# A nanobody against a Cryobacterium single-stranded DNA-binding protein

The target, single-stranded DNA-binding protein from Cryobacterium: MTLHTQQSLSGFIASEAQQSVTENGETRFSVRIGQPHFRREDNGSFTVLEPTFHDLVAYRATADRALTRFAKGDSFIAEGYVRNFEIERDGEIIQREEFIAKKIGHDLARTNYDVDRKTRRSATGPERDASAVQQVISAEATPVRTGSSVLGI

The starting nanobody, numbered sequentially along its chain: EVQLVESGGGLVQAGGSLRLSCAASGFTDSFYFTYWYRQAPGKEREWVAAIAGENYIAYADSVKGRFTISRDNSKNTVYLQMNSLKPEDTAVYYCNVYYAEPGEEAKNYWGQGTQVTVSS

Folding the sequences together gives this model.
Amino acid sequence: MTLHTQQSLSGFIASEAQQSVTENGETRFSVRIGQPHFRREDNGSFTVLEPTFHDLVAYRATADRALTRFAKGDSFIAEGYVRNFEIERDGEIIQREEFIAKKIGHDLARTNYDVDRKTRRSATGPERDASAVQQVISAEATPVRTGSSVLGI
Amino acid sequence: EVQLVESGGGLVQAGGSLRLSCAASGFTDSFYFTYWYRQAPGKEREWVAAIAGENYIAYADSVKGRFTISRDNSKNTVYLQMNSLKPEDTAVYYCNVYYAEPGEEAKNYWGQGTQVTVSS
């Protein structure tokens, strides 16, 4: 196979994020996520199915960034894998399932945002600098929300 | 305890507009799955619109372009703006919420419904 793929997960953030630290000192991000479910019918209409809630976890740099860039209600797309395991609580074996997000981003189709594309050279000098290219120091334009949050339904 | 209160129904002429509200109380956190359904006399209940999270929004084909669902988190209220109403929109409209308390399974809550009648 020449095309590499991994599992994906989409949904929205359904809880406040929890931060913790692993045995190795790594940042851990944990959050509950929600998924709406629909079944597309042969005539092109949709049947609404029961929605579900799940756990999503990220580590290290992904966790560090997610802790400050996602809030409850945000729509996301993540790449990673499902982890299944058991825990014992009060003498009972409980099955657990988590999605381990290797990558996570805002769902472009459901989120209005601007991408800050640092210029590697011009960020240092709007005022310098015809002779040297530098990174523009991050001047933030406030994103203008366009108001639409519906995707082609 | 959770309470859902629908309001805004009434009688309106074809082509008119109404705005339905679903006000929620008793949740320990913001509710995140809200659906509007409707049921006309002698018909099965049908889904109309959904809002989940901040911006997962979907509409049934029969209302797309005429109805708009929205949420005001400060009032814990979901709205259904219904424009260009037609006699076939006549129904009882129900608010439905899925919500999970921390550590519990999701529960399904329904309002009592509000009547919308569109005269030709």

All structures and effects on binding described here came from computational prediction rather than laboratory measurement.

## CDR2 and its neighbours

In trial 1, with Tyr35Glu in CDR1 and Glu54Ser, Tyr56Phe and Tyr59Lys in CDR2, predicted affinity fell sharply. Binder Tyr35 had rested on the target's Val48 and Pro51, while Glu54 and Tyr56 had hydrogen-bonded to the backbone of target Gly73 and Gly11, respectively. Tyr59 had no stable partner. The variant could not be placed reliably. A charge against nonpolar residues may have been costly, but no change was isolated. The starting design remained the template.

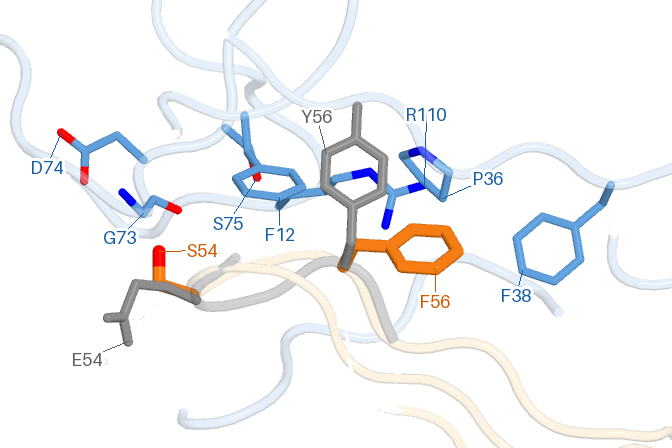
Tyr56Phe and Glu54Ser, laid onto the template's pose near target Phe12, Gly73 and Ser75, with old side chains gray, new ones orange and target residues blue. Only one of the repeated predictions is pictured each time, with dashes for its possible hydrogen bonds; some don't hold up in repeat predictions, and the text doesn't count them.

What Tyr32Gln in CDR1 and Tyr56Arg produced in trial 2 was tighter predicted binding. Binder Gln32 kept the tyrosine's contact with target Phe12 but lost Lys72. Arg56 retained the bond to Gly11 and took over a hydrogen bond to target Ser75 from binder Asn55, although it lay near the like-charged target Arg110. Arginine's reach may have helped, but the credit could not be divided. Both changes entered the template.

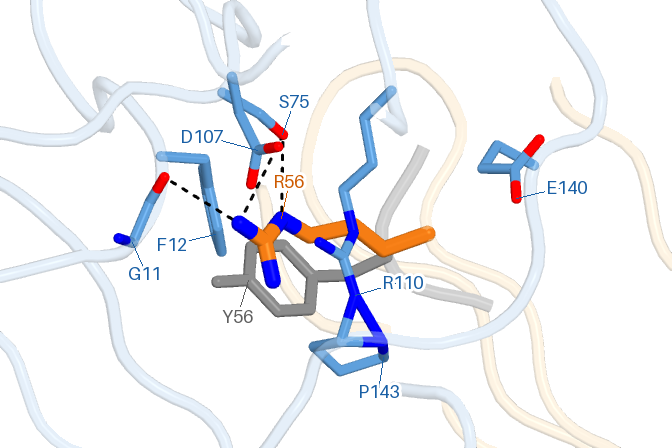
Tyr56Arg beside target Gly11, Phe12, Ser75 and Arg110.

Trial 3 was Glu54Asp: a better binder, by prediction. The glutamate had lain against target Gly73, bonded backbone to backbone. The aspartate instead packed on target Phe12 and hydrogen-bonded to Ser75, while binder Arg56 exchanged target Gly11 for Pro36. With the charge unchanged, the shorter side chain probably fitted these strand residues better. Asp54 was carried forward.

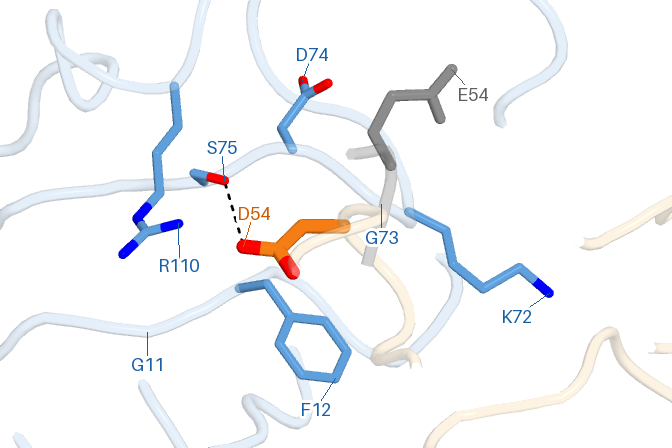
Glu54Asp among target Phe12, Gly73 and Ser75.

In trial 4, with Phe31Ile, Ala52Phe, Ala58Phe and Tyr99Leu introduced, modelled affinity rose. In CDR2, Ala52 had reached only target Phe12, whereas Phe52 also covered Pro36 and Phe38. Phe58 met target Phe38 too, where alanine had made no lasting contact. Binder position 31 stayed off the target, and position 99 still only grazed it. Burial of nonpolar surface by the new rings was the likeliest explanation, though neither was tested alone. All four changes joined the template.

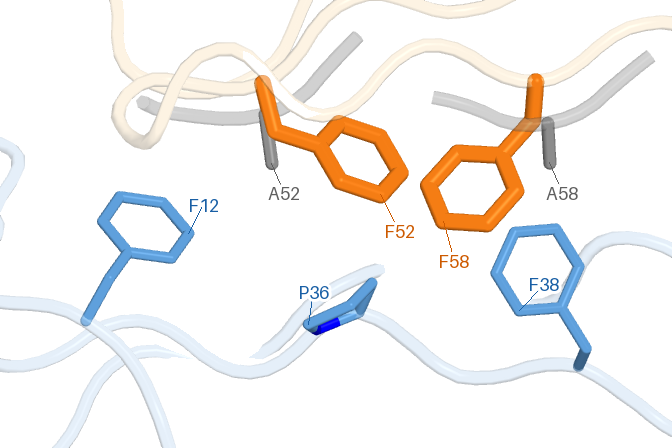
Ala52Phe and Ala58Phe with target Phe12, Pro36 and Phe38.

## CDR1 and the surface around target Lys72

What Ser30Gly, Gln32Arg, Gly53Ser and Glu105Pro produced in trial 5 was much weaker predicted binding. Binder position 30 lost a hydrogen bond to target Lys72. Gln32 had nestled among target Phe12, Ala14, Phe53 and Lys72, but arginine held none of them, perhaps repelled by the lysine. Binder Ser53, like glycine, only brushed the surface, and Pro105 in CDR3 gave up a salt bridge to target Arg89. Any of these losses could have contributed, and the template stood.

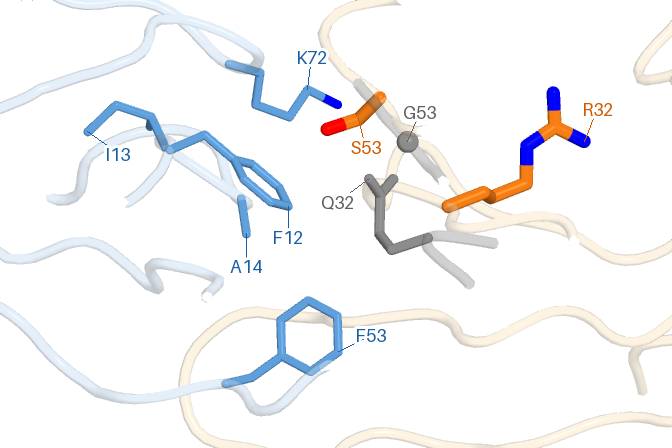
Gln32Arg and Gly53Ser near target Phe12, Ala14, Phe53 and Lys72.

Trial 6 was Asp29Glu: essentially no change in predicted binding. The aspartate had formed a salt bridge with target Lys72, while the longer glutamate found no regular partner. Elsewhere, binder Tyr98 gained contact with target Glu50. The bridge therefore seemed dispensable, as exposed ion pairs often are. The template kept Asp29.

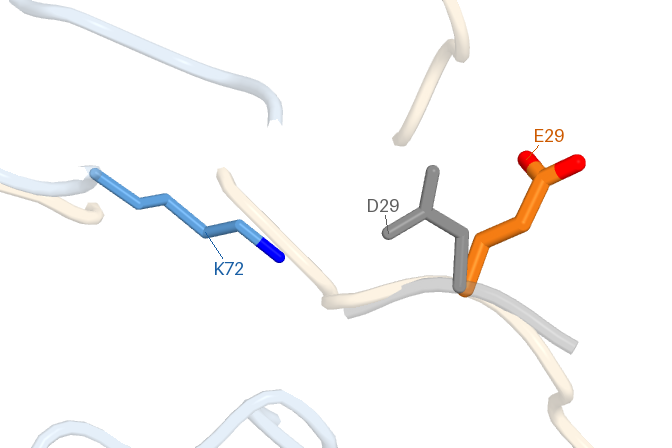
Asp29Glu beside target Lys72.

## The central rings and the CDR2 turn

In trial 7, with Phe33Lys in CDR1 and Tyr98Asn in CDR3, computed affinity dropped steeply. Binder Phe33 had spread across target Phe12, Gly34, Gln35, Pro36, Pro51 and Phe53, and Tyr98 had also leaned on Pro51 and Phe53. No dependable pose emerged for the variant. Polar side chains presumably suited this largely nonpolar surface poorly, although the two effects were inseparable. Neither change was kept.

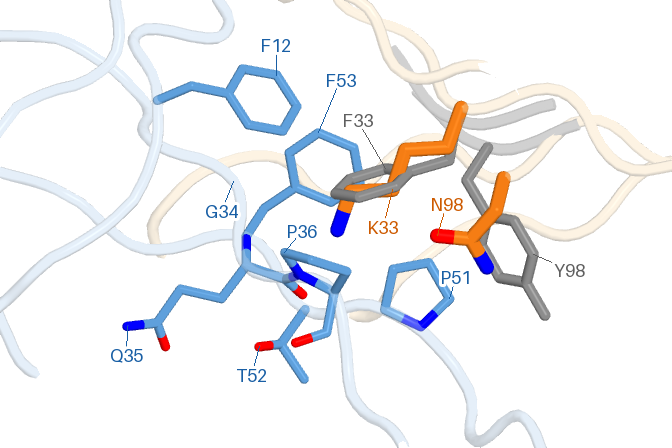
Phe33Lys and Tyr98Asn, laid onto the template's pose near target Phe12, Pro36, Pro51 and Phe53.

What Asp54Tyr produced in trial 8 was far weaker modelled binding. The tyrosine lay on target Gly73, without aspartate's contact with Phe12 or its bond to Ser75. Binder Ser30 also lost its bond to target Lys72, and Gln32 left Phe12 and Ala14. The bulky ring appeared to unsettle CDR1 as well as its own site. Asp54 stayed.

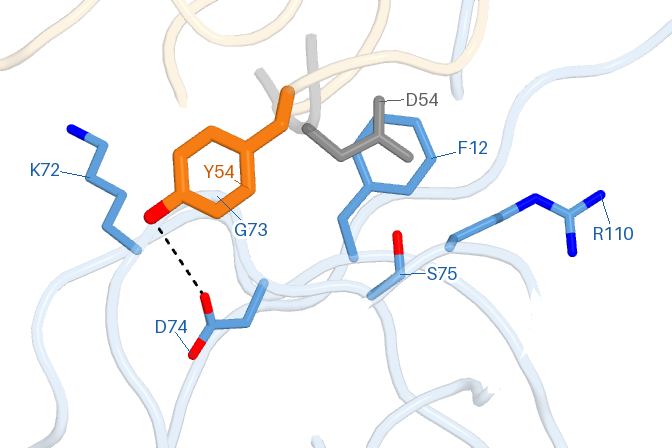
Asp54Tyr near target Phe12, Gly73 and Ser75.

Trial 9 was Tyr35Leu: a worse binder in the prediction. Leucine still touched target Val48 but no longer Pro51, and binder Phe52 shifted from target Phe12 toward Val48. Being hydrophobic was apparently not enough here, perhaps because spanning Val48 and Pro51 took a long, flat ring. The template retained Tyr35.

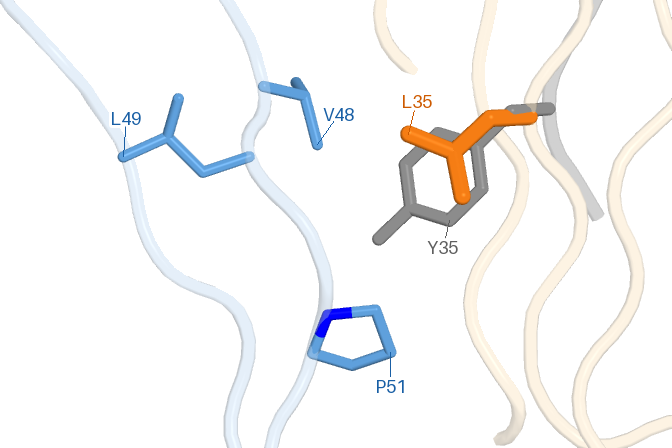
Tyr35Leu with target Val48, Leu49 and Pro51.

In trial 10, with Gly53Arg introduced, predicted affinity held about steady. Glycine had only skimmed target Phe12 and Gly73. Arginine packed against both and against Lys72, but brought like charges together, and the Lys72 bond from binder Ser30 disappeared. Gains and losses may have cancelled. The template was unchanged.

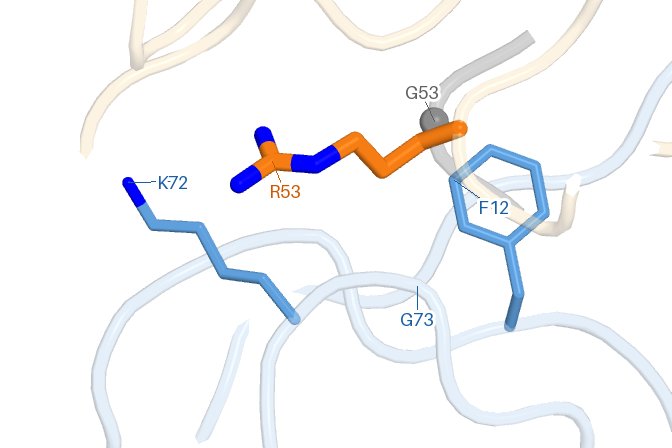
Gly53Arg beside target Phe12, Lys72 and Gly73.

What Asp54Glu produced in trial 11 was much weaker computed binding. The restored glutamate made no consistent contact, forfeiting target Phe12 and Ser75, and the binder's pose shifted. As with tyrosine, binder Ser30 and Gln32 lost contacts. This reinforced trial 3, suggesting that even one extra methylene spoiled the fit. Asp54 remained.

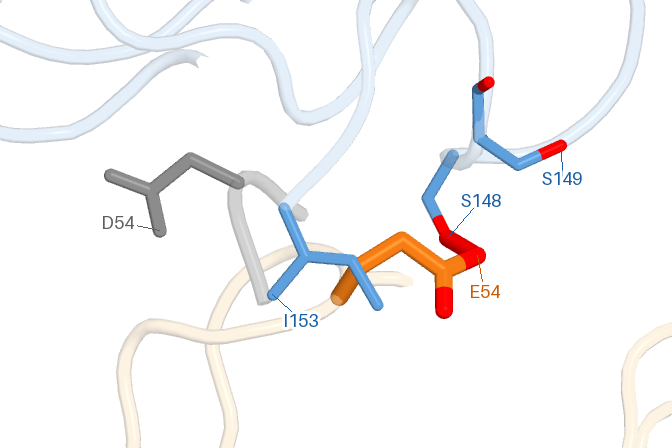
Asp54Glu, with the old binder laid onto the new pose, and target Ser148, Ser149 and Ile153.

Trial 12 was Gly53Ser alone: no appreciable change in predicted binding. Serine lightly touched target Phe12 and Gly73, as glycine had, and also Ile13. Binder position 53 thus seemed tolerant, and the loss in trial 5 probably arose from the other changes or their combination. The template kept glycine.

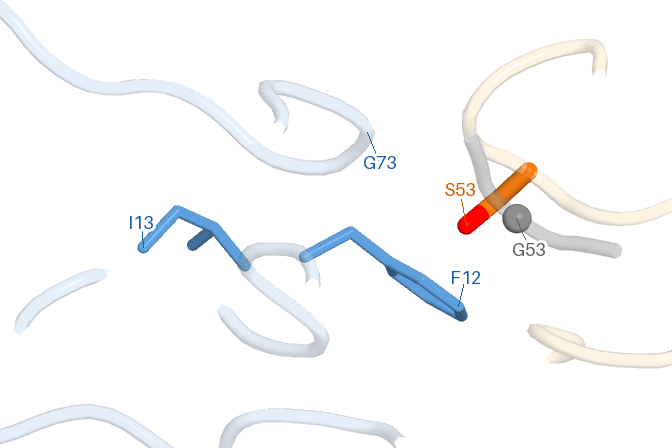
Gly53Ser near target Phe12, Ile13 and Gly73.

## CDR3 together with CDR1

In trial 13, with Ser30Asn, Tyr98Ile, Pro102Asp and Glu104Asp introduced, modelled affinity fell. Binder Asn30 lacked serine's bond to target Lys72, while Ile98 still packed on target Pro51 and Phe53. Binder position 102 remained marginal, and position 104 traded a backbone hydrogen bond with target Arg32 for a salt bridge to Arg96. These mixed exchanges pointed to no single cause, and none was adopted.

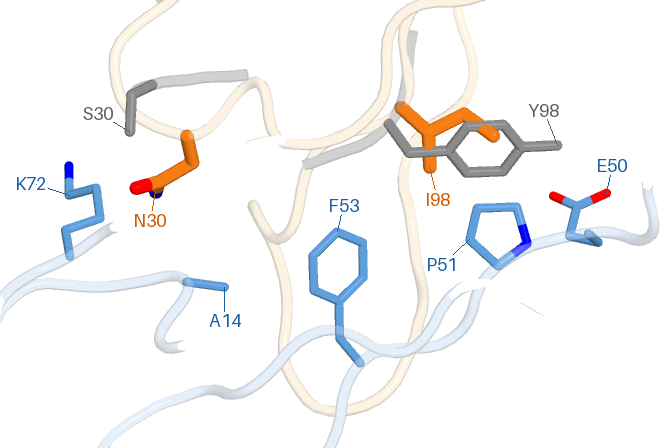
Tyr98Ile and Ser30Asn with target Ala14, Pro51, Phe53 and Lys72.

What Asp29Glu, Tyr35Arg, Gly53His and Tyr98His produced in trial 14 was far weaker predicted binding, with no trustworthy pose. Asp29Glu had been neutral alone, and binder position 53 had accepted other residues. Suspicion therefore fell on replacing both binder tyrosines that covered target Pro51 with more polar side chains. The template stood.

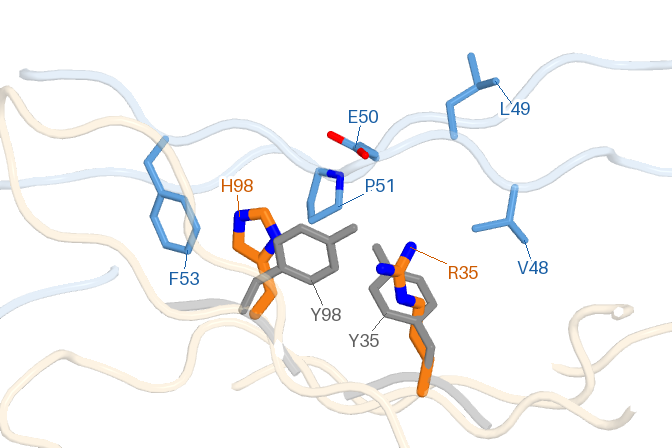
Tyr35Arg and Tyr98His, laid onto the template's pose near target Val48, Pro51 and Phe53.

Trial 15 combined Ser30Thr, Phe33Ser, Ala100Thr and Gly103Pro: a worse binder, as modelled. Binder Ser33 merely grazed target Phe12 and Phe53, leaving most of the phenylalanine's footprint bare. Thr30 lost the bond to target Lys72, and Pro103 lost glycine's faint contact with Arg89. Thr100 kept alanine's packing on target Phe53 and added hydrogen bonds to Ala14 and Arg32, which plausibly could not repay the missing ring. The changes were discarded.

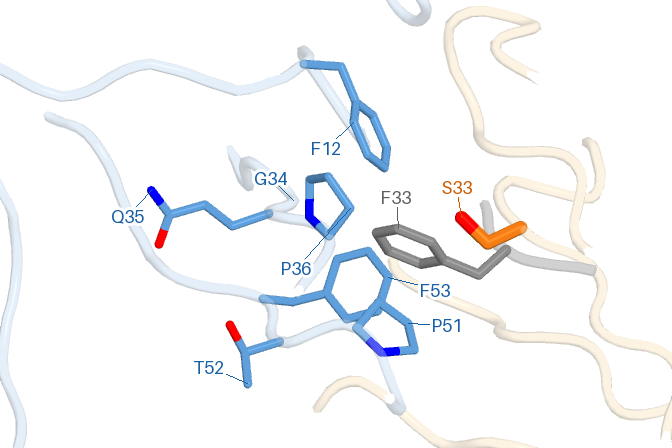
Phe33Ser facing target Phe12, Pro36, Pro51 and Phe53.

## The interface as a whole

The best design was the template from trial 4, carrying Phe31Ile, Tyr32Gln, Ala52Phe, Glu54Asp, Tyr56Arg, Ala58Phe and Tyr99Leu. It had a confidently modelled interface and was predicted to bind far better than the start.

Its sequence: EVQLVESGGGLVQAGGSLRLSCAASGFTDSIQFTYWYRQAPGKEREWVAAIFGDNRIFYADSVKGRFTISRDNSKNTVYLQMNSLKPEDTAVYYCNVYLAEPGEEAKNYWGQGTQVTVSS

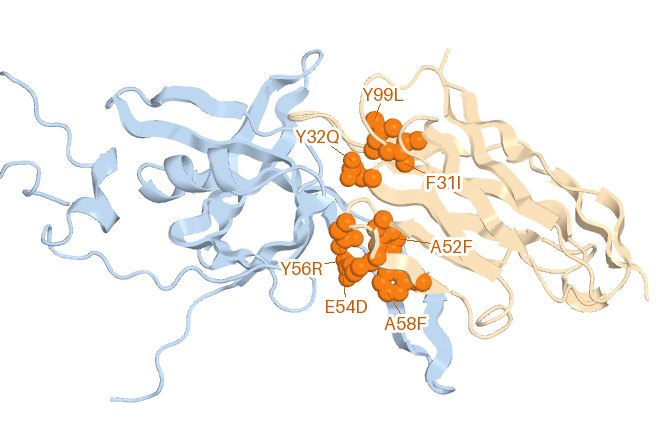
The final complex, with the target pale blue, the binder pale orange and side chains differing from the start as orange spheres.

The predictions favored aromatic cover for the target's nonpolar surface at Phe12, Pro36, Phe38, Val48, Pro51 and Phe53. Binder Phe33, Tyr35, Phe52, Phe58 and Tyr98 supplied it, although only Tyr35 was tested alone. The clearest polar preference was a short aspartate at binder position 54, bonded to target Ser75.

Around these, the favored binder had Gln32 against target Phe12, Arg56 against Arg110, Ser30 bonded to Lys72 and Glu105 paired with Arg89, all supported only by combined changes. Binder positions 29 and 53 tolerated the single substitutions tried. The predictions argued against glutamate or tyrosine at binder position 54, leucine at 35 and, less directly, charged or small polar residues in place of the central rings.